The target is the death domain-containing protein CRADD-like from Eupercaria, possibly a single domain of it.

Target sequence: MDPVHKDLLRAHRLELSGQLLVTDTIVPLLFQEDVLTEAHVQLIEAQLTDRKRTLKLLDLLPARGPRAFHAFIRALDEYSWVRDRLLLDLQTGPGPGPGTGPGPGPGTGPGPGPEPEPGPSGESRCR

Starting binder sequence: NSRARFAMYLGLRYVAKRIARRQGLRILAVERRPGRRFRVIVEFPSGEVYTIEVEINVPEPTIKQLERLIRRAIRRARAGEPGRVIVARLN

Predicted complex (target, then binder):
Amino acid sequence: MDPVHKDLLRAHRLELSGQLLVTDTIVPLLFQEDVLTEAHVQLIEAQLTDRKRTLKLLDLLPARGPRAFHAFIRALDEYSWVRDRLLLDLQTGPGPGPGTGPGPGPGTGPGPGPEPEPGPSGESRCR
Amino acid sequence: NSRARFAMYLGLRYVAKRIARRQGLRILAVERRPGRRFRVIVEFPSGEVYTIEVEINVPEPTIKQLERLIRRAIRRARAGEPGRVIVARLN
Repeated sequence: MDPVHKDLLRAHRLELSGQLLVTDTIVPLLFQEDVLTEAHVQLIEAQLTDRKRTLKLLDLLPARGPRAFHAFIRALDEYSWVRDRLLLDLQTGPGPGPGTGPGPGPGTGPGPGPEPEPGPSGESRCR
Repeated sequence: NSRARFAMYLGLRYVAKRIARRQGLRILAVERRPGRRFRVIVEFPSGEVYTIEVEINVPEPTIKQLERLIRRAIRRARAGEPGRVIVARLN
């Protein structure tokens, strides 16, 4: 895969993992185009959540040859808003420039942790 | 060969889910059966469930061929096929 395409997919990794359900349409089309092997399909489908299935697909694609990126784009027919955004950023948005410093620290993500326990488990010892 | 059967399974799953999404149907299962046979289980908005028994006799079906096959089977189910089982063959 072209390094520009690798960088684009890396930059969109979180968005893609949250928006795509890859096993119903995307994975079958990629298998038909020989981008994925049967072993890759089985590995993706063995992941326990849709997010992890998408992340596994995104981990496999960069090593799948020069046709992998555009095959992935063609497989996004049911996700045209995602496809169009990727293509727009490829045409108009260069990746982060040199000298991109550390961004603002990760804000608290919208992923709530386990409900906090209001216990005194941090109670200091006597003395 | 095992790749061809796996490709048929994935292709059927793809077209079934795509048609169902566009028509407001639910695909309950896509199952592999012995040989080049498959089963697609479809739930209609009414709650009626149809089983499409699929047999693919061509070696390398195209997505368009599979789509036409499933779309035709869904039309038969919508028309009220008795027994709620549709036999669909691609020759």

All structures and binding effects described here are inferred by computation rather than observed.

The first design carries the binder mutations R13->H and R22->Q. R13 hydrogen-bonds to the backbone of target T23 and forms a salt bridge with E45, while R22 only grazes target E78. If tested, this design should come out behind the starting binder, which remains the template for further mutation. It has no reliable modelled pose. Histidine is shorter than arginine and mostly neutral, so it probably serves E45 poorly, although R22->Q may also contribute.

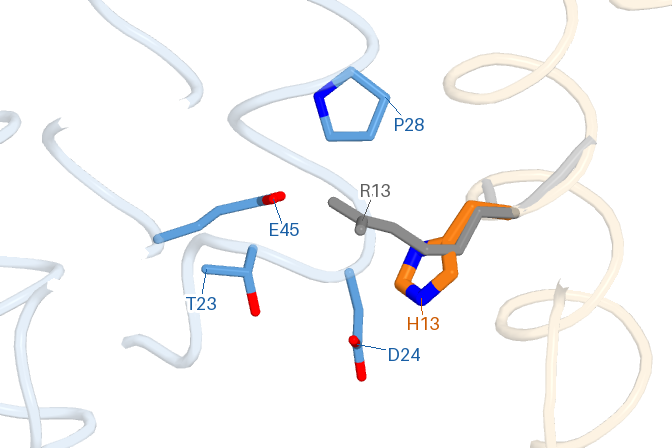
R13->H, laid onto the template's pose near target T23 and E45, with the old side chain gray, the new one orange and target residues blue. Here and below, any dashes link polar atoms that lie close in one sampled model; only those that persist from model to model count as bonds in the text.

The binder is altered by L10->Q, at a position in its first helix that rests against target P28, F31 and V41. Its predicted grip is thereby loosened, and the mutation is dropped. The binding position becomes uncertain, probably because these nonpolar side chains offer a polar amide no hydrogen bonds in exchange for the water it sheds.

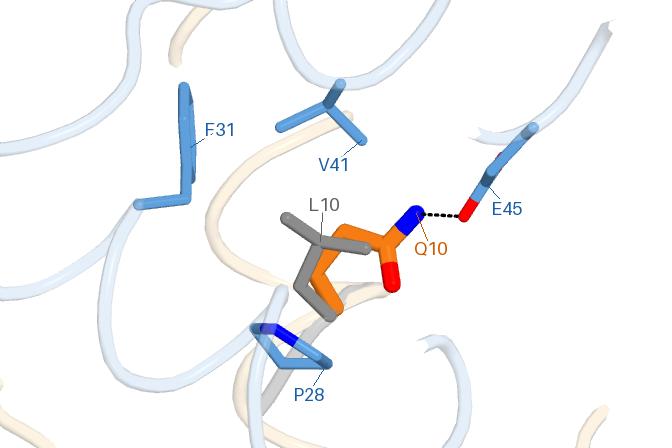
L10->Q beside target P28, F31 and V41.

The next design combines R3->Q, F6->Y, A7->L and I63->V. R3 lies against target F31, hydrogen-bonds to its backbone and pairs with D34. F6 touches target F31, E38 and V41, A7 touches F31, and I63, in the binder's second helix, meets Q32. By the model's reckoning, this variant is a much weaker binder than the template, which is retained. No dependable pose emerges. Glutamine cannot form a salt bridge with D34, but the four effects cannot be separated.

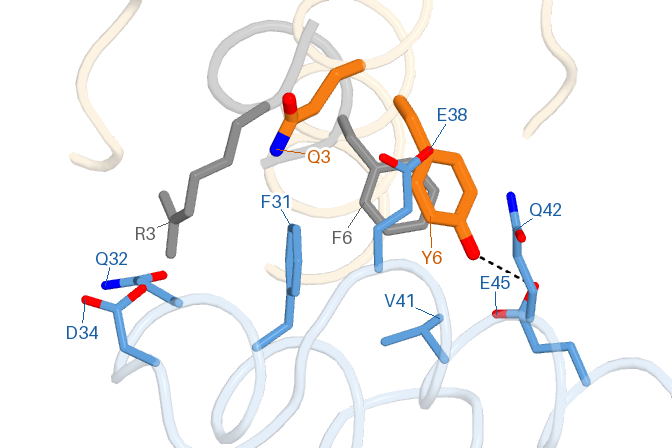
F6->Y and R3->Q near target F31, D34, E38 and V41.

G11->L and K17->F both fall in the first helix, where G11 has no steady contact and K17 lies against target D24 in a salt bridge. Following these mutations, the complex shows greatly improved predicted binding, and this design becomes the template. The binder shifts, L11 brushes target Q32, and F17 rests on D24 without the charge pairing. Leucine favors a helix more than glycine does, and phenylalanine offers a broad packing surface; either or both could explain the gain.

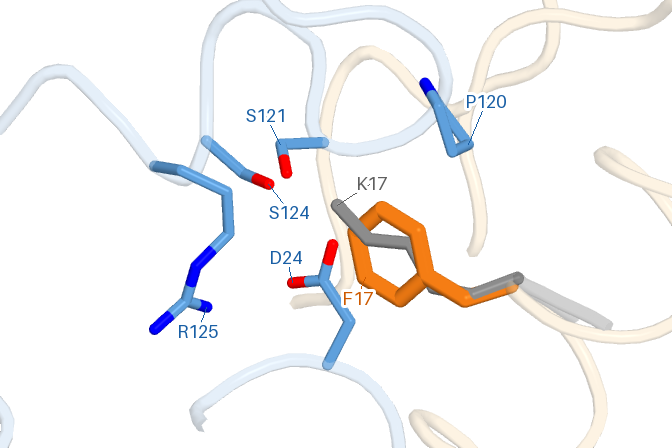
K17->F near target D24, with the old binder laid onto the new pose.

F17->R replaces the ring on target D24, and L28->I changes a residue in the binder's first strand with no steady target contact. If tested, the pair should come out far behind the template, so neither is kept. The pose moves, neither new residue engages the target, and binder R18 and R22 lose their salt bridges to target D77 and E78. A positive charge near D24 is apparently no guarantee of pairing, though the strand mutation may share the blame.

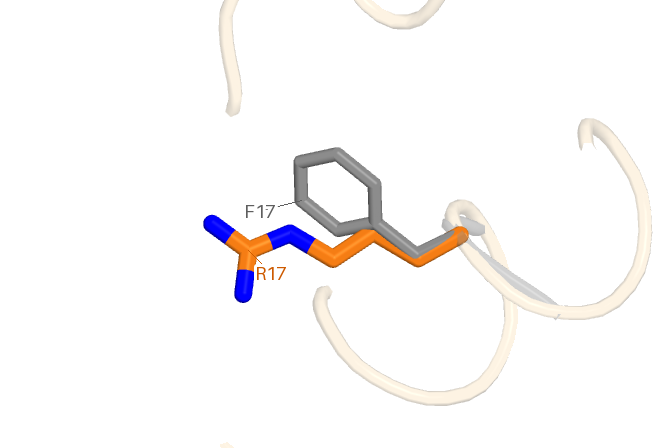
F17->R, with the old binder laid onto the new pose and no target residue close enough to draw.

The binder is next altered by F6->Y, at the contact with target F31, E38 and V41, and by L28->H, away from the interface. Its modelled grip is loosened, and the template stands. Y6 keeps the same partners in a shifted pose, and H28 makes no steady contact. The contacts do not explain the loss, which might reflect a poorly accommodated hydroxyl or a disturbed strand.

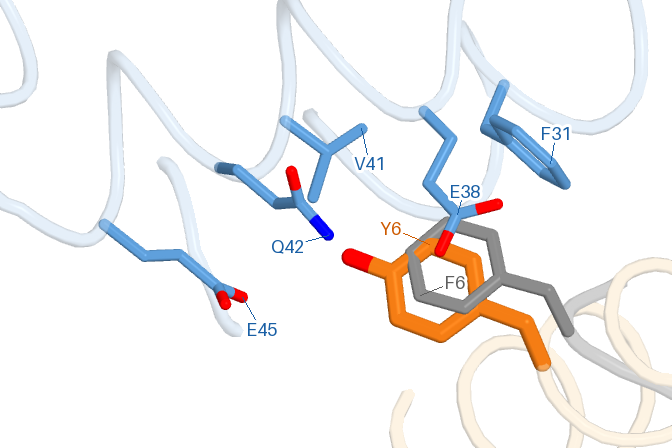
F6->Y beside target F31, E38 and V41.

A7->L, on its own this time, enlarges a small side chain that touches target F31. The model rates this variant a stronger binder, and it becomes the template. L7 keeps F31 and also reaches Q32, probably filling space that alanine leaves empty. A mutation from an unfavorable combination can thus prove useful alone, here on a newer template.

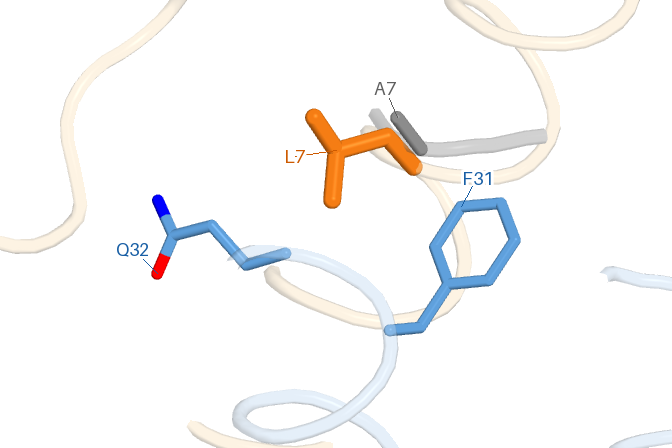
A7->L beside target F31 and Q32.

L10->K puts a charge where leucine meets target P28, F31 and V41, and F17->I replaces the ring on D24. Following these mutations, predicted binding is severely impaired, and both are discarded. The model cannot place the binder with confidence. Burying lysine against nonpolar residues is a likely cost, in keeping with L10->Q, and I17 may add to it.

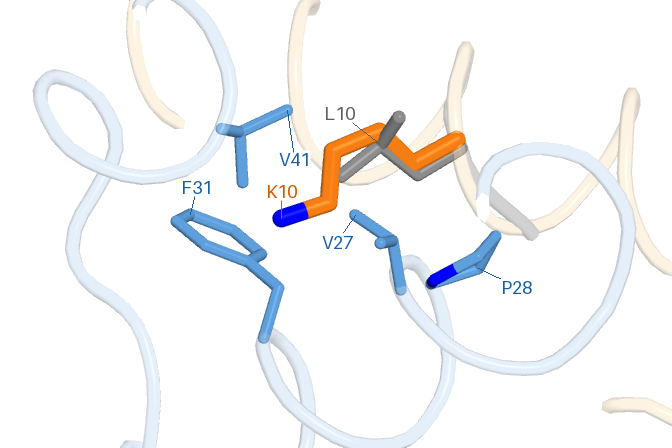
L10->K, laid onto the template's pose near target P28, F31 and V41.

E67->L and A79->R change second-helix residues with no steady target contact. If tested, this design should come out ahead of the template, and it takes over that role. Neither new side chain engages the target, so contacts do not explain the gain. The binder's added positive charge might suit the acidic target surface.

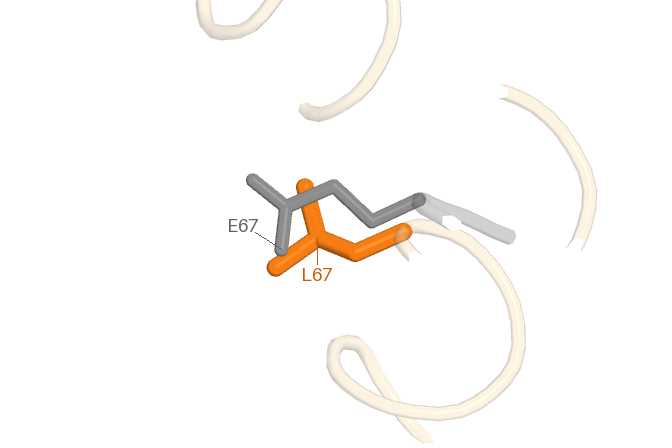
E67->L, with no target residue close enough to draw.

The binder is altered by R3->E, F6->N, L7->T and L10->Y, all at residues that touch target F31, with R3 also pairing with D34. Its predicted grip is greatly loosened, and the template is unchanged. No credible pose is found. Plausibly, the more polar side chains cover F31 poorly and E3 repels D34.

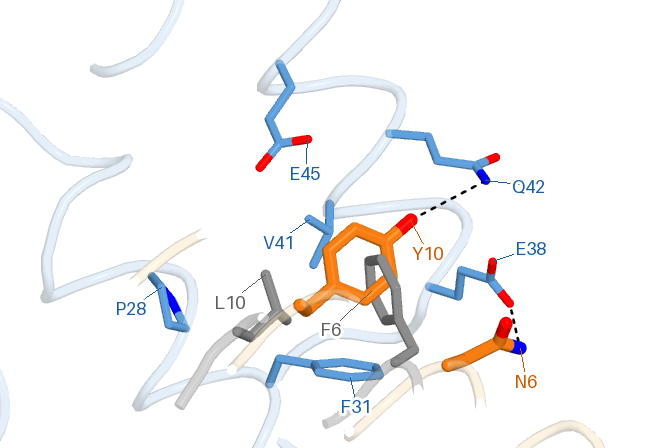
L10->Y and F6->N near target P28, F31, E38 and V41.

Another design joins R3->Q, L10->Q, L11->I and R18->I. In the template, R3 engages target F31 and D34, L10 sits on P28, F31 and V41, L11 rests on Q32, and R18 skims E78. By the model's reckoning, this is a far weaker binder, and it is set aside. Its placement is unresolved. L10->Q is already unfavorable alone, and the removal of two arginines and a less helix-friendly residue at 11 may compound that.

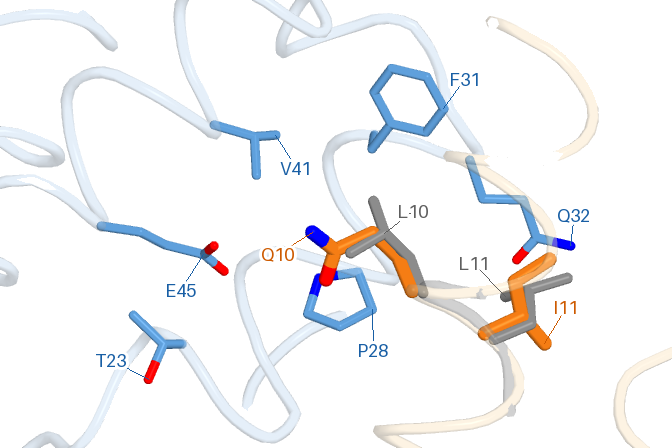
L10->Q and L11->I, laid onto the template's pose near target P28, F31, Q32 and V41.

V15->A in the binder's first helix, R33->L and P34->R in its first strand, and E53->D in its third strand all replace residues without steady target contacts. Following these mutations, the complex shows improved computed binding, and all four enter the template. The new residues also stay clear of the target, but binder R18 now packs against target E78 and forms a salt bridge with it, while L10 loses V41. The benefit is probably indirect, perhaps through small adjustments in the fold, and no one mutation can be credited.

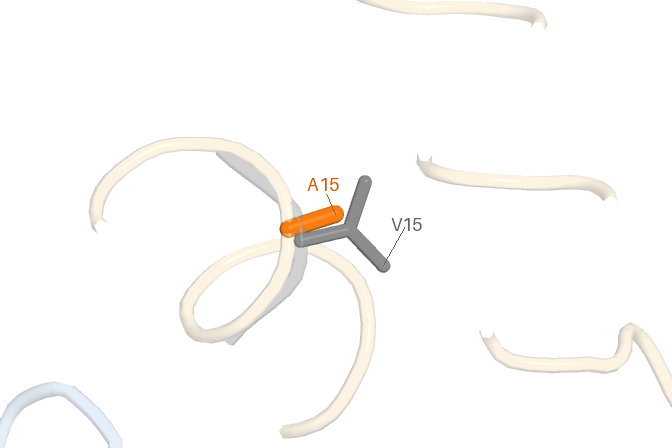
V15->A, with no target residue close enough to draw.

L7->P is combined with the reversions A15->V, F17->K and R79->A. L7 touches target F31 and Q32, F17 touches D24, and the other two make no steady contact. If tested, this design should fall far behind the template, so it goes no further. Its pose is uncertain. Proline probably disrupts the binding helix, and the reversions also undo parts of three earlier favorable designs.

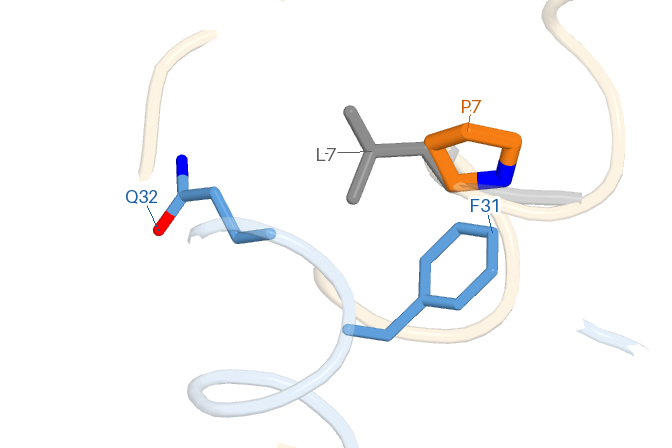
L7->P, laid onto the template's pose near target F31 and Q32.

The binder is altered by F17->I, at the contact with target D24, and I63->L, where it lightly touches target L29 and Q32. Its expected grip is much loosened, and the template holds. I17 only grazes D24, L63 has no steady contact, and binder R21 trades target E78 for D24. A short, branched side chain seems a poor substitute for the ring, though I63->L is not tested separately.

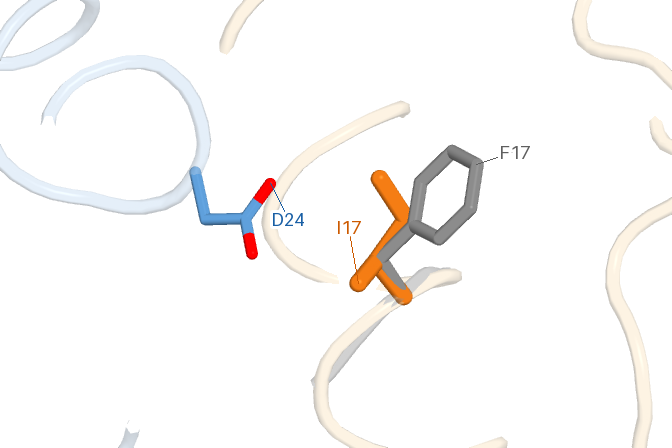
F17->I beside target D24, with the old binder laid onto the new pose.

R13->S, Y14->T, F17->R and R21->W remodel the later turns of the first helix. R13 engages target T23 and E45, while Y14 lies across T25, P28 and L29 and hydrogen-bonds to D77. F17 rests on target D24, and R21 pairs with E78. The model judges this variant a weaker binder, and it is not adopted. In a shifted pose, S13 loses contact, T14 and R17 hydrogen-bond to the backbones of target D24 and T23 respectively, and R17 and W21 reach the target's tail. These and other new contacts apparently cannot offset the lost packing and the salt bridges to E45 and E78.

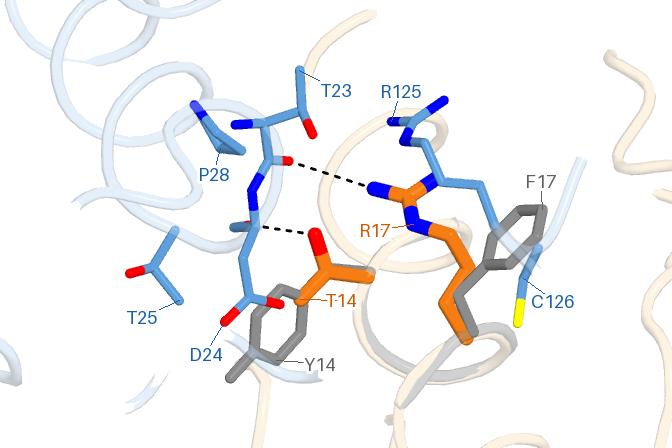
Y14->T and F17->R near target T23, D24, T25 and C126, with the old binder laid onto the new pose.

Y14->Q alone removes the ring spanning target T25, P28 and L29 and the hydroxyl that bonds to D77. Following this mutation, predicted binding is severely impaired, so tyrosine stays. Q14 keeps only T25. Binder L11, R13 and F17 lose their contacts with target Q32, T23 and D24 respectively, despite new polar contacts from binder R3 and R32. The tyrosine appears to seat its neighbors as well as making contacts of its own.

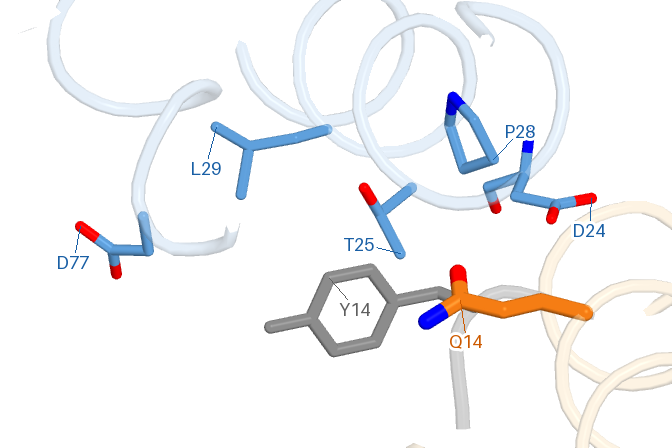
Y14->Q among target T25, P28, L29 and D77.

L7->F, L10->N, R13->Y and F17->Y run along the binding face. L7 touches target F31 and Q32, L10 touches P28 and F31, R13 engages T23 and E45, and F17 meets D24. If tested, the design should come out far behind the template, which is kept. The model settles on no trustworthy pose. A polar residue at 10 and an uncharged one at 13 echo earlier losses, but the new rings at 7 and 17 cannot be judged individually.

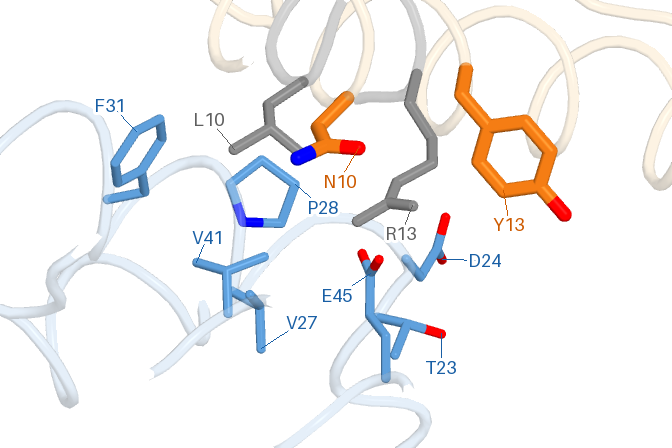
R13->Y and L10->N near target T23, P28, F31 and E45.

The binder is altered by L10->M, against target P28 and F31, and R22->E, which reverses a charge paired with target E78. Its predicted grip is loosened, and neither mutation is carried forward. M10 keeps both partners and adds V41, whereas E22 has no steady contact. The lost salt bridge is the more obvious suspect, although methionine's flexibility may also carry a cost.

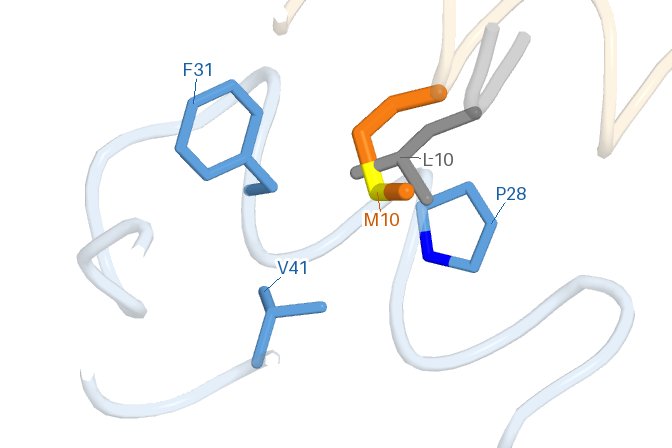
L10->M beside target P28, F31 and V41.

R3->S shortens the residue engaging target F31 and D34, and Y14->N shortens the one touching T25, P28, L29 and D77. By the model's reckoning, this variant is a much weaker binder, and the template stays. The pose shifts, and S3 keeps only its packing on F31. N14 hydrogen-bonds to the backbones of target T23 and D24, while binder L10 leaves F31 and L11 leaves Q32. As with threonine at 14, new backbone bonds seem unable to replace the ring, and losing the D34 salt bridge may add to the cost.

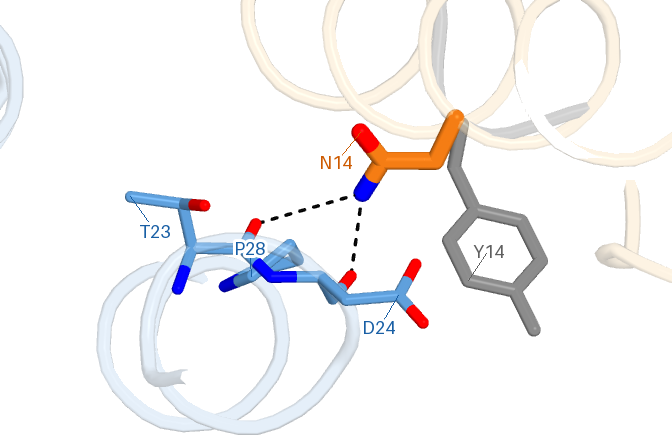
Y14->N near target T23, D24 and P28, with the old binder laid onto the new pose.

The best design overall is the standing template, carrying A7->L, G11->L, V15->A, K17->F, R33->L, P34->R, E53->D, E67->L and A79->R. It is predicted to bind far better than the starting binder, with a confidently modelled interface.

Final binder sequence: NSRARFLMYLLLRYAAFRIARRQGLRILAVERLRGRRFRVIVEFPSGEVYTIDVEINVPEPTIKQLLRLIRRAIRRARRGEPGRVIVARLN

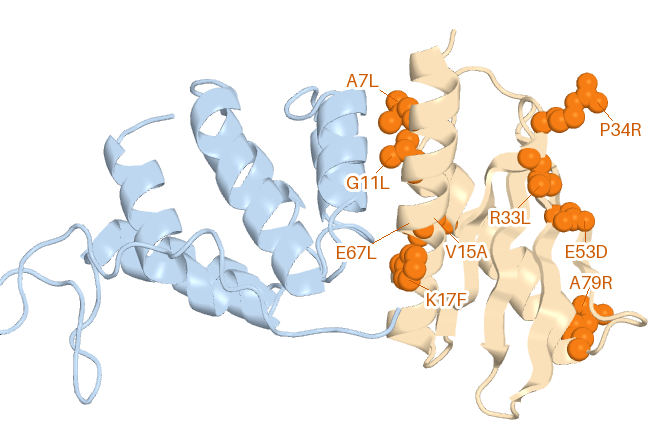
The final complex, with the target pale blue, the binder pale orange and side chains that differ from the start as orange spheres.

The predictions favor a binder whose first helix presents a largely nonpolar face to target P28, F31, Q32 and V41, using F6, L7, L10 and L11. Y14 spans target T25, P28 and L29 and bonds to D77, and F17 rests on D24. Around this core they favor arginines: R3 for target D34 and the F31 backbone, R13 for E45 and the T23 backbone, and R18, R21 and R22 for E78. Single mutations support leucine at 7 and 10 and tyrosine at 14, while the other preferences rest on contacts and combined mutations. Changes away from the interface can also help, for less certain reasons. The predictions argue against polar or charged residues at 10, smaller polar residues at 14, arginine, lysine or isoleucine in place of F17, proline within the binding helix, and removing or reversing the positive charges that face the target's acidic residues.